Q: The target is the bacterial DNA repair protein RadC: MRKMNTLRNVNVVSIQLVKEKSLAYGSKQINSPKDAALIAGEFLVGADREHFVVLCMDTKHNVNALNTVSVGTLNSSLVHPREVFKAAVLANSNSIILIHNHPSGDPTPSREDLEITKRLVEAGSILGIEVMDHVVIGDNGNYVSLKERGEIQPDNVSR

The starting minibinder is: SLPARRFAAFLANLRGSDPSFNEAERQESASIILYAFEEAKDTGSRKLIAEVREALRLFRRRIR

In silico complex, binder last:
Amino acid sequence: MRKMNTLRNVNVVSIQLVKEKSLAYGSKQINSPKDAALIAGEFLVGADREHFVVLCMDTKHNVNALNTVSVGTLNSSLVHPREVFKAAVLANSNSIILIHNHPSGDPTPSREDLEITKRLVEAGSILGIEVMDHVVIGDNGNYVSLKERGEIQPDNVSR
Amino acid sequence: SLPARRFAAFLANLRGSDPSFNEAERQESASIILYAFEEAKDTGSRKLIAEVREALRLFRRRIR
């Protein structure tokens, strides 16, 4: 007879969402790229490599989950729409914000950053989970919002 | 294709109204939907896109 054990290992494949920084803010509502940069910046303090992070948001723009998609030099093979949106779907997200840091301190988006953003925005439009922005975090509180730079097209043509 | 057939059967089961998913079923279901999404994007199939969106909507209600 099979022994009935508590299923403590069942969650090995679950989304490993970051919880150690959940106390950083009293409100997790994102109303600007600055809000997103502050939340993710707190999570990314001291990072010496690129991290690609997804903020999963509800209909009120509260951040309900933060998922690290990749660590290391950013490229399209490491940041794939399937991996980004699996976390978003399982977190039951209404929308997401993409964030990554540049350890150099210069938040200027690279060509690869723009390419990855375009692919993810298109995927979000198809899946019905809007990519609201992509924020590149530098040093000293500096960041670039790709939405503010006009690099993100309107999320859909729902009409 | 094999992913498309798998997705079609999965969507049919979702429409049939079923109890909640356990964790392994949630992970597998999300994977099935997202592979179908990649095929829909690659082929531009409007029908498959609509079915993926329907499957996602039904699935998300069950994992709430």
């Amino acid at each position: 007879m099979r022994k009935m054990n508590t299923l403590r290992n069942v969650n090995v494949v679950s989304i490993q969402l970051v919880k150690e920084k959940s106390l950083a803010y009293g409100s997790k509502q994102i109303n600007s790229p600055k809000d997103a940069a502050l939340i993710a910046g707190e999570f990314l303090v001291g990072a010496d490599r690129e991290h690609f992070v997804v903020l999963c948001m509800d209909t009120k723009h509260n951040v309900n989950a933060l998922n690290t998609v990749s660590v290391g030099t950013l490229n399209s093979s490491l940041v794939h729409p399937r991996e980004v949106f699996k976390a978003a779907v399982l977190a039951n997200s209404n929308s997401i914000i993409l964030i990554h840091n540049h350890p150099s301190g210069d938040p200027t988006p690279s060509r690869e950053d723009l390419e990855i953003t375009k692919r993810l925005v298109e995927a979000g439009s198809i899946l019905g989970i809007e990519v609201m922005d992509h924020v590149v975090i530098g040093d000293n509180g500096n960041y670039v919002s790709l939405k503010e730079r006009g690099e993100i097209q309107p999320d859909n043509v729902s009409r | 294709s094999l992913p498309a057939r798998r997705f079609a059967a999965f969507l049919a089961n979702l429409r049939g109204s079923d109890p909640s998913f356990n964790e392994a079923e949630r992970q597998e279901s999300a994977s099935i939907i997202l592979y179908a999404f990649e095929e829909a994007k690659d082929t531009g199939s409007r029908k498959l896109i609509a079915e993926v969106r329907e499957a996602l909507r039904l699935f998300r209600r069950r994992i709430r």

Where do they meet?

A: Binder helices 2 and 3 cover two helical stretches of RadC. The target offers hydrophobic Phe85, Val89, Leu90, Ile126 and Leu127, alongside positively charged Arg82, Lys86 and Arg119, and loop residues such as Asn92. All structures and outcomes here are computed, not measured.

Q: What does mutating the binder's leucine 34 to alanine do?

A: It is expected to hurt badly. Leu34, on helix 2, rests against target Arg82, Phe85, Lys86 and Leu127. Alanine probably leaves that space underfilled, and no reliable binding position emerges.

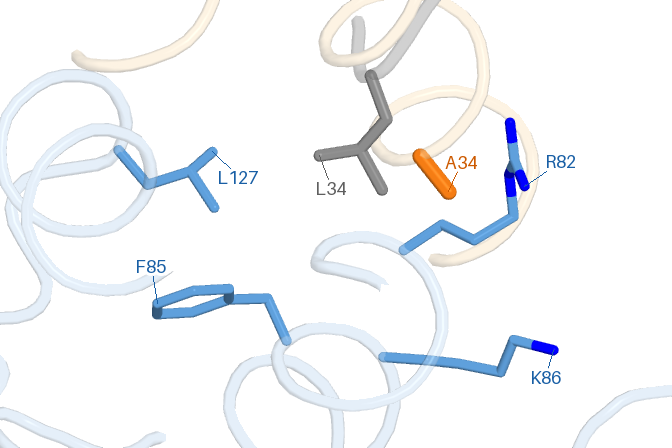
Leucine 34 to alanine, with the old side chain gray, the new one orange, and target Arg82, Phe85, Lys86 and Leu127 blue. Only one of the repeated predictions is pictured each time, with dashes for its possible hydrogen bonds; a bond that most other predictions lack is treated as absent in the text.

Q: What about glutamine 27 to glutamate, lysine 41 to valine and arginine 60 to asparagine?

A: The modelled interface deteriorates. Binder position 27 swaps a hydrogen bond to target Lys86 for a salt bridge, and Val41 removes a like charge near target Arg119. However, Asn60 loses arginine's hydrogen bonds to the backbone of target Asn92 and Ser93, which may outweigh those gains.

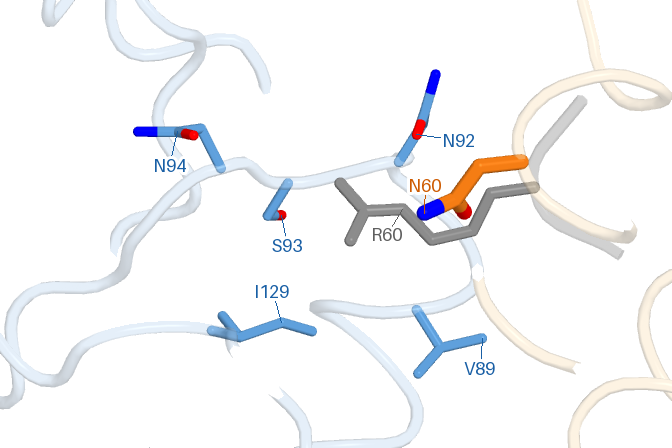
Arginine 60 to asparagine, near target Asn92 and Ser93.

Q: And arginine 26 to phenylalanine?

A: This is expected to hurt greatly. Arg26, on helix 2, only grazes target Leu90, so its contacts do not explain why the candidate has no dependable placement.

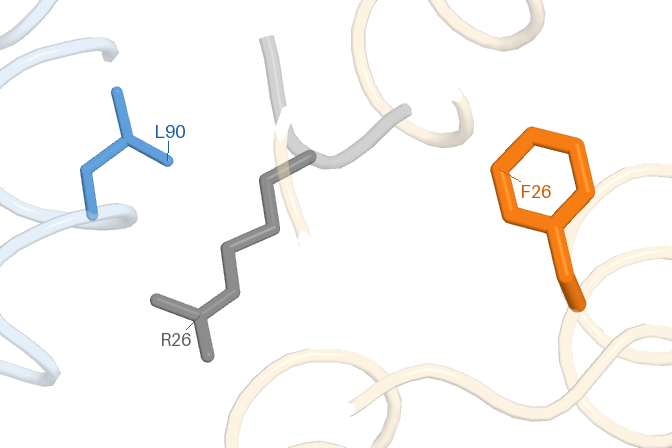
Arginine 26 to phenylalanine, overlaid on the earlier pose beside target Leu90.

Q: How about serine 20 to leucine, lysine 41 to leucine and leucine 56 to methionine?

A: The modelled interface improves greatly, making this the running best. Lys41 touches target Ile126 but sits near the positive Arg119; Leu41 nestles among target Pro81, Arg119, Glu122, Ala123 and Ile126. Binder loop position 20 makes no lasting contact either way, and Met56 keeps leucine's contacts with target Val89 and Leu127. Elsewhere, binder Arg26 gains a hydrogen bond to the target's Leu90 backbone, and binder Tyr35 one to target Arg82. Trading repulsion for packing at 41 is a plausible cause, though no mutation is isolated.

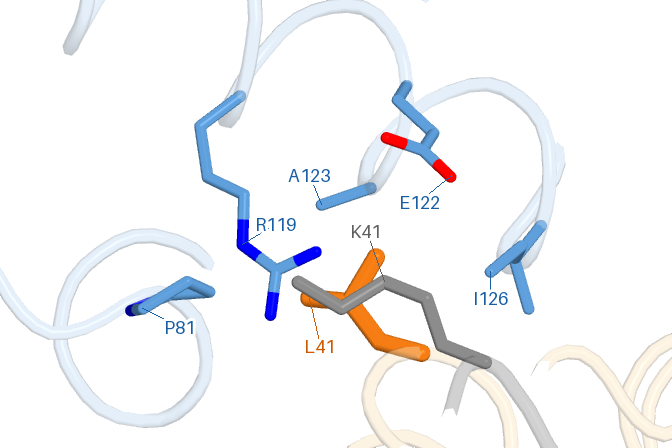
Lysine 41 to leucine, among target Pro81, Arg119, Glu122, Ala123 and Ile126.

Q: With those three carried forward, what of phenylalanine 37 to tyrosine, valine 52 to methionine and isoleucine 63 to alanine?

A: Together they are expected to hurt severely, leaving no credible complex. In the running best, Phe37 lies against target residues including Phe85, Ala123 and Leu127, Val52 meets target Ile126, and Ile63 meets target Asn92. A buried hydroxyl or extra bulk could be responsible.

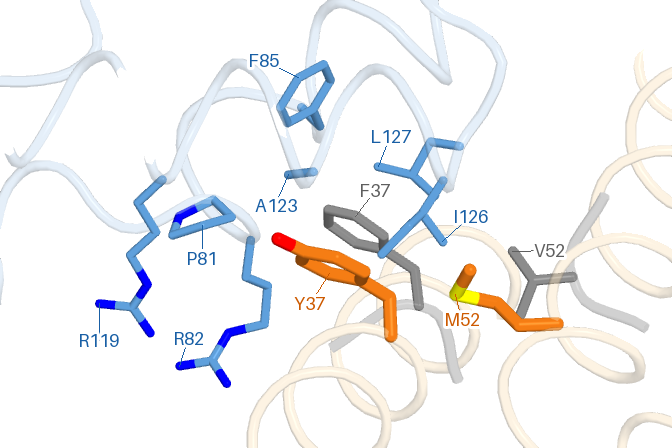
Phenylalanine 37 to tyrosine and valine 52 to methionine, near target Phe85, Ala123, Ile126 and Leu127.

Q: And asparagine 22 to threonine, glutamine 27 to histidine and leucine 41 to valine?

A: The modelled interface deteriorates. Binder loop position 22 still has no stable contact, and His27 preserves contacts with target Gln16 and Leu90. Val41 reaches only target Ala123, and the salt bridge from binder Asp42 to target Arg119 disappears, suggesting valine is too short.

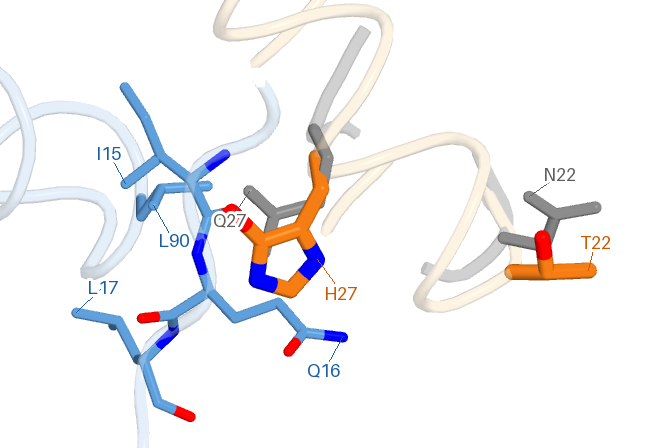
Glutamine 27 to histidine and asparagine 22 to threonine, with target Gln16 and Leu90.

Q: What follows from arginine 26 to lysine, isoleucine 49 to tyrosine and methionine 56 to lysine?

A: A steep deterioration of the modelled interface, with no convincing placement. The original residues contact target Leu90, Ile126, and the Val89 and Leu127 pair, respectively. Putting a charge against that hydrophobic pair is one likely cost.

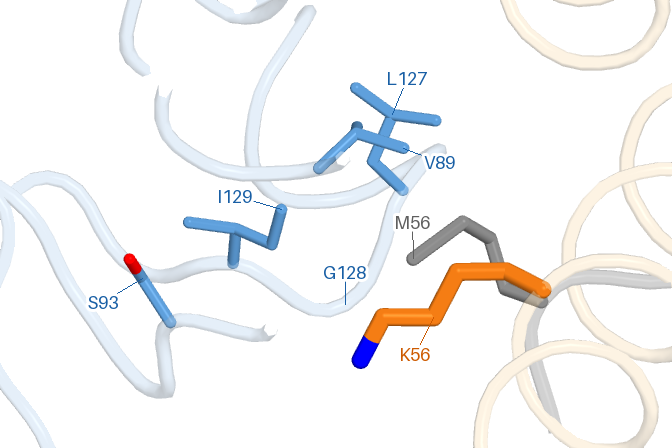
Methionine 56 to lysine, overlaid on the earlier pose near target Val89 and Leu127.

Q: How do leucine 41 to methionine, aspartate 42 to asparagine and arginine 60 to glutamate fare?

A: They are expected to hurt. Met41 retains only part of leucine's packing, neutral Asn42 loses the salt bridge to target Arg119, and Glu60 gives up hydrogen bonds to target Asn92, Ser93 and Gly128. Any of these losses could matter.

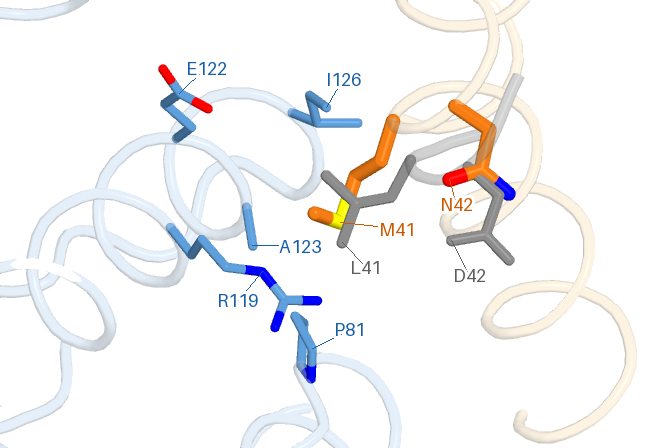
Leucine 41 to methionine and aspartate 42 to asparagine, near target Arg119, Ala123 and Ile126.

Q: What about tyrosine 35 to tryptophan, leucine 41 to asparagine and methionine 56 to phenylalanine?

A: The modelled interface deteriorates. Phe56 adds a contact with target Ile129, but Trp35 loses tyrosine's hold on target Arg82, and polar Asn41 touches only target Ile126. The losses along helix 2 seem to dominate.

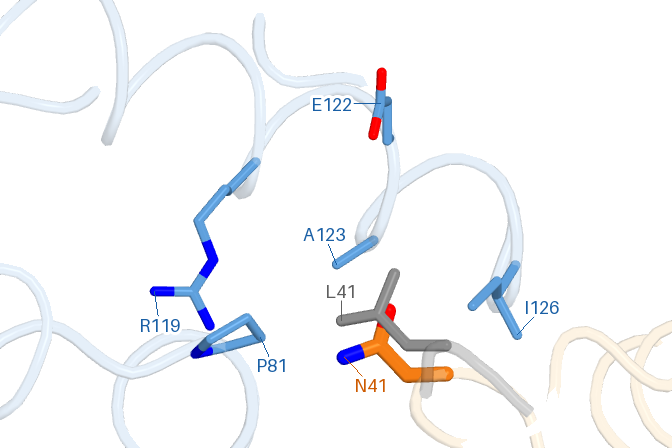
Leucine 41 to asparagine, beside target Pro81, Arg119 and Ile126.

Q: And leucine 34 to glutamine, isoleucine 49 to methionine and methionine 56 to tyrosine?

A: This candidate is expected to hurt considerably and cannot be placed reliably. Glutamine brings a polar amide where leucine meets target Phe85, while the helix 3 mutations may disturb packing against target Ile126, Val89 and Leu127. Their effects cannot be separated.

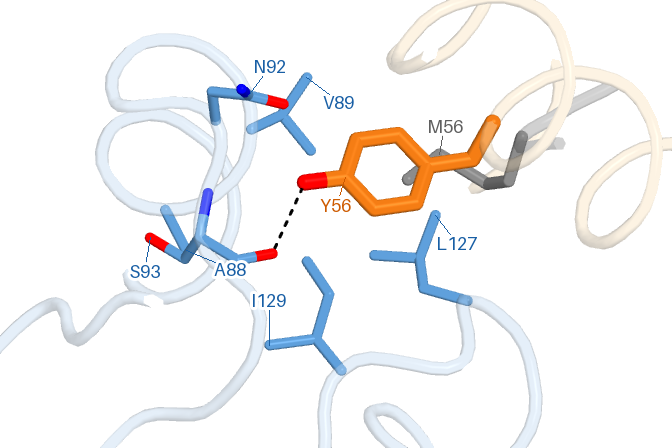
Methionine 56 to tyrosine, near target Val89, Leu127 and Ile129.

Q: What does phenylalanine 59 to leucine do?

A: It is expected to hurt. The ring of Phe59, on helix 3, leans on target Val89, which leucine scarcely reaches. Hydrophobic character apparently needs enough size here.

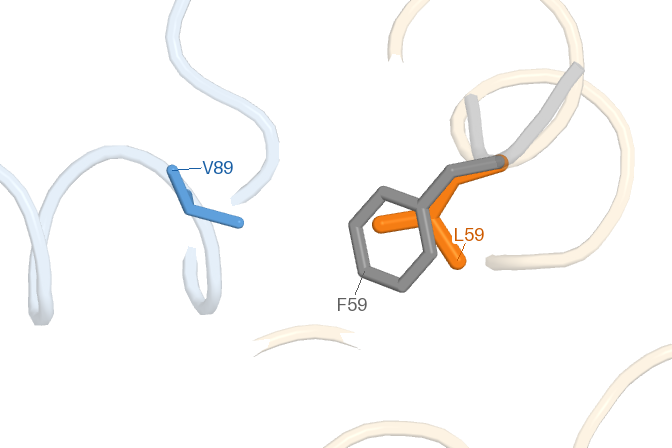
Phenylalanine 59 to leucine, beside target Val89.

Q: And leucine 34 to phenylalanine?

A: The modelled interface deteriorates sharply. The ring still meets target Arg82, Phe85 and Lys86, but binder Tyr35, Asp42 and Arg60 lose polar links to target Arg82, Arg119 and Asn92, respectively. The extra bulk may shift the whole binder.

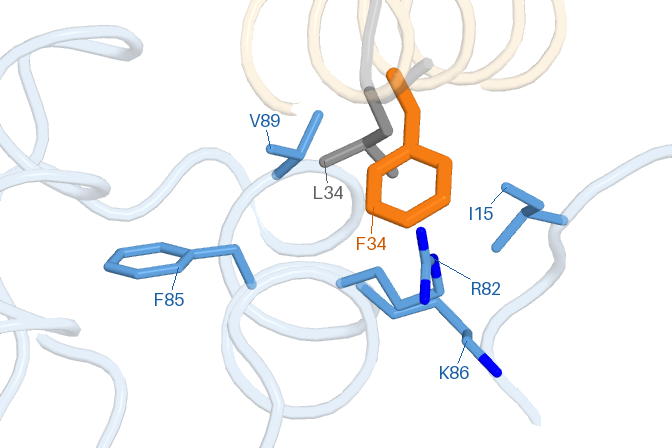
Leucine 34 to phenylalanine, among target Arg82, Phe85 and Lys86.

Q: How about phenylalanine 59 to proline?

A: That is expected to hurt badly, and no trustworthy arrangement results. Proline removes the ring that meets target Val89 and, lacking a backbone amide hydrogen, probably disrupts helix 3.

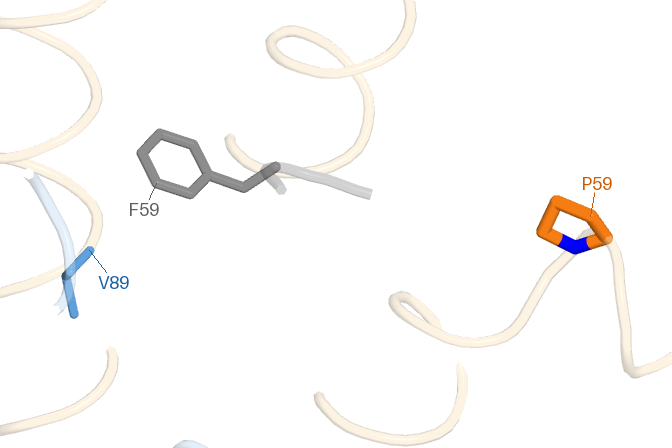
Phenylalanine 59 to proline, overlaid on the earlier pose beside target Val89.

Q: What of leucine 34 to alanine, tyrosine 35 to phenylalanine and alanine 40 to aspartate?

A: The modelled interface deteriorates drastically, leaving the binder's position uncertain. Ala34 is already damaging alone in the starting design. In addition, Phe35 lacks the hydroxyl for hydrogen bonding to target Arg82, and Asp40 would put a charge near target Ile126.

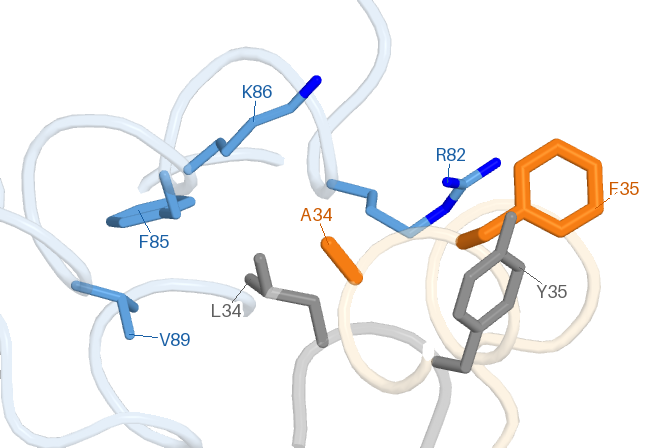
Leucine 34 to alanine and tyrosine 35 to phenylalanine, overlaid on the earlier pose near target Arg82, Phe85 and Lys86.

Q: And isoleucine 33 to tyrosine?

A: It is expected to hurt greatly. On helix 2, Tyr33 presses against target Leu127, which isoleucine only brushes, but binder Arg26, Tyr35 and Arg60 lose hydrogen bonds to target Leu90, Arg82 and Gly128. The ring may wedge the surfaces apart.

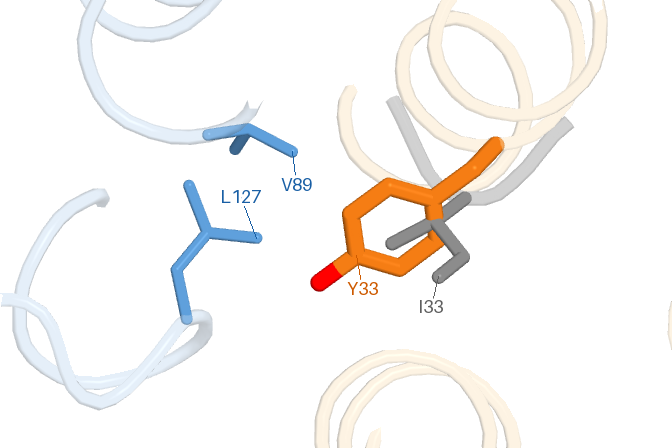
Isoleucine 33 to tyrosine, near target Val89 and Leu127.

Q: What about phenylalanine 37 to alanine?

A: This is expected to help, and the candidate becomes the running best. Of phenylalanine's broad contacts, Ala37 keeps only target Leu127. However, binder Leu34 now reaches target Val89 and Leu127, and binder Ala40 settles against target Ile126. Removing the ring probably lets helix 2 sit closer.

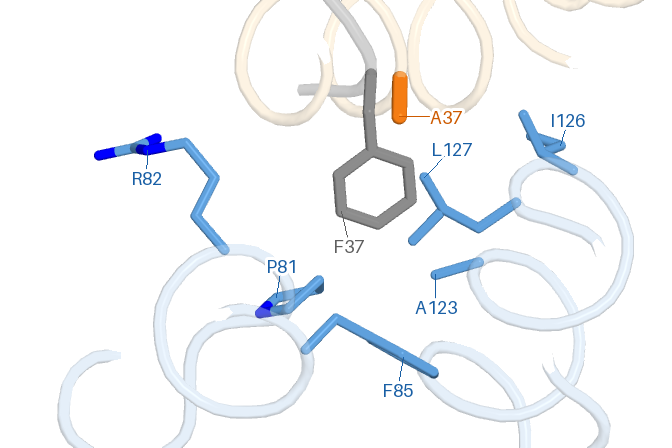
Phenylalanine 37 to alanine, among target Pro81, Phe85, Ile126 and Leu127.

Q: Keeping Ala37, what does glutamine 27 to histidine do?

A: The modelled interface is essentially unchanged. Either side chain rests on target Leu90 from helix 2, and the running best keeps glutamine.

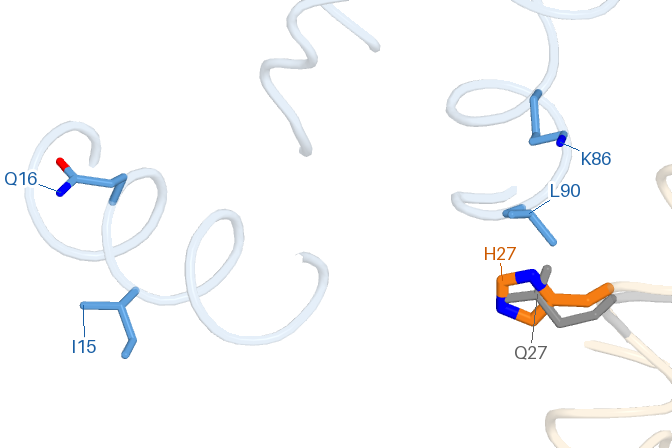
Glutamine 27 to histidine, near target Gln16, Lys86 and Leu90.

Q: Which candidate is best overall?

A: The one combining serine 20 to leucine, phenylalanine 37 to alanine, lysine 41 to leucine and leucine 56 to methionine. Its interface is confidently predicted and greatly improved over the start.

Its sequence is: SLPARRFAAFLANLRGSDPLFNEAERQESASIILYAAEEALDTGSRKLIAEVREAMRLFRRRIR

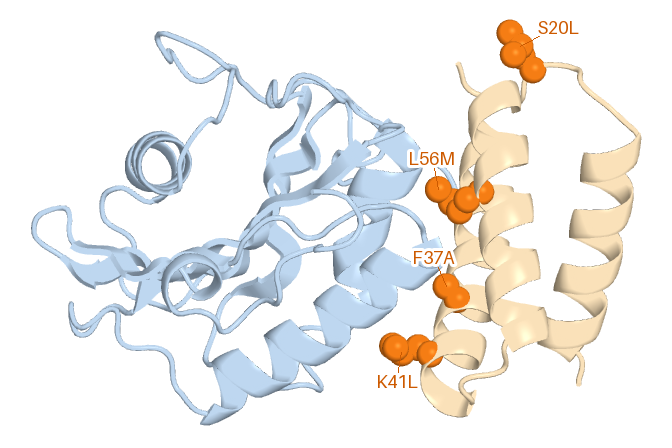
The final complex, with the target pale blue, the binder pale orange and side chains that differ from the start as orange spheres.

Q: What does this target want from a binder?

A: The predictions favor hydrophobic side chains of closely matched size. On helix 2, that means leucine at 34 against target Phe85, leucine at 41 against target Ala123 and Ile126, and a small alanine at 37. On helix 3, Met56 and the ring of Phe59 cover target Val89, while Ile49 and Val52 meet target Ile126.

Around that core, they favor acidic Glu38 and Asp42 opposite target Arg82 and Arg119, Tyr35 beside target Arg82, and arginines at 26, 53 and 60 that hydrogen bond to the target backbone. Binder position 27 accepts glutamine or histidine.

They argue against shrinking or enlarging Leu34, aromatic rings at 26 or 33, and leucine or proline at 59. Less certainly, since these mutations come in combinations, they disfavor positive or short side chains at 41, a charge at 56, and replacing Arg60.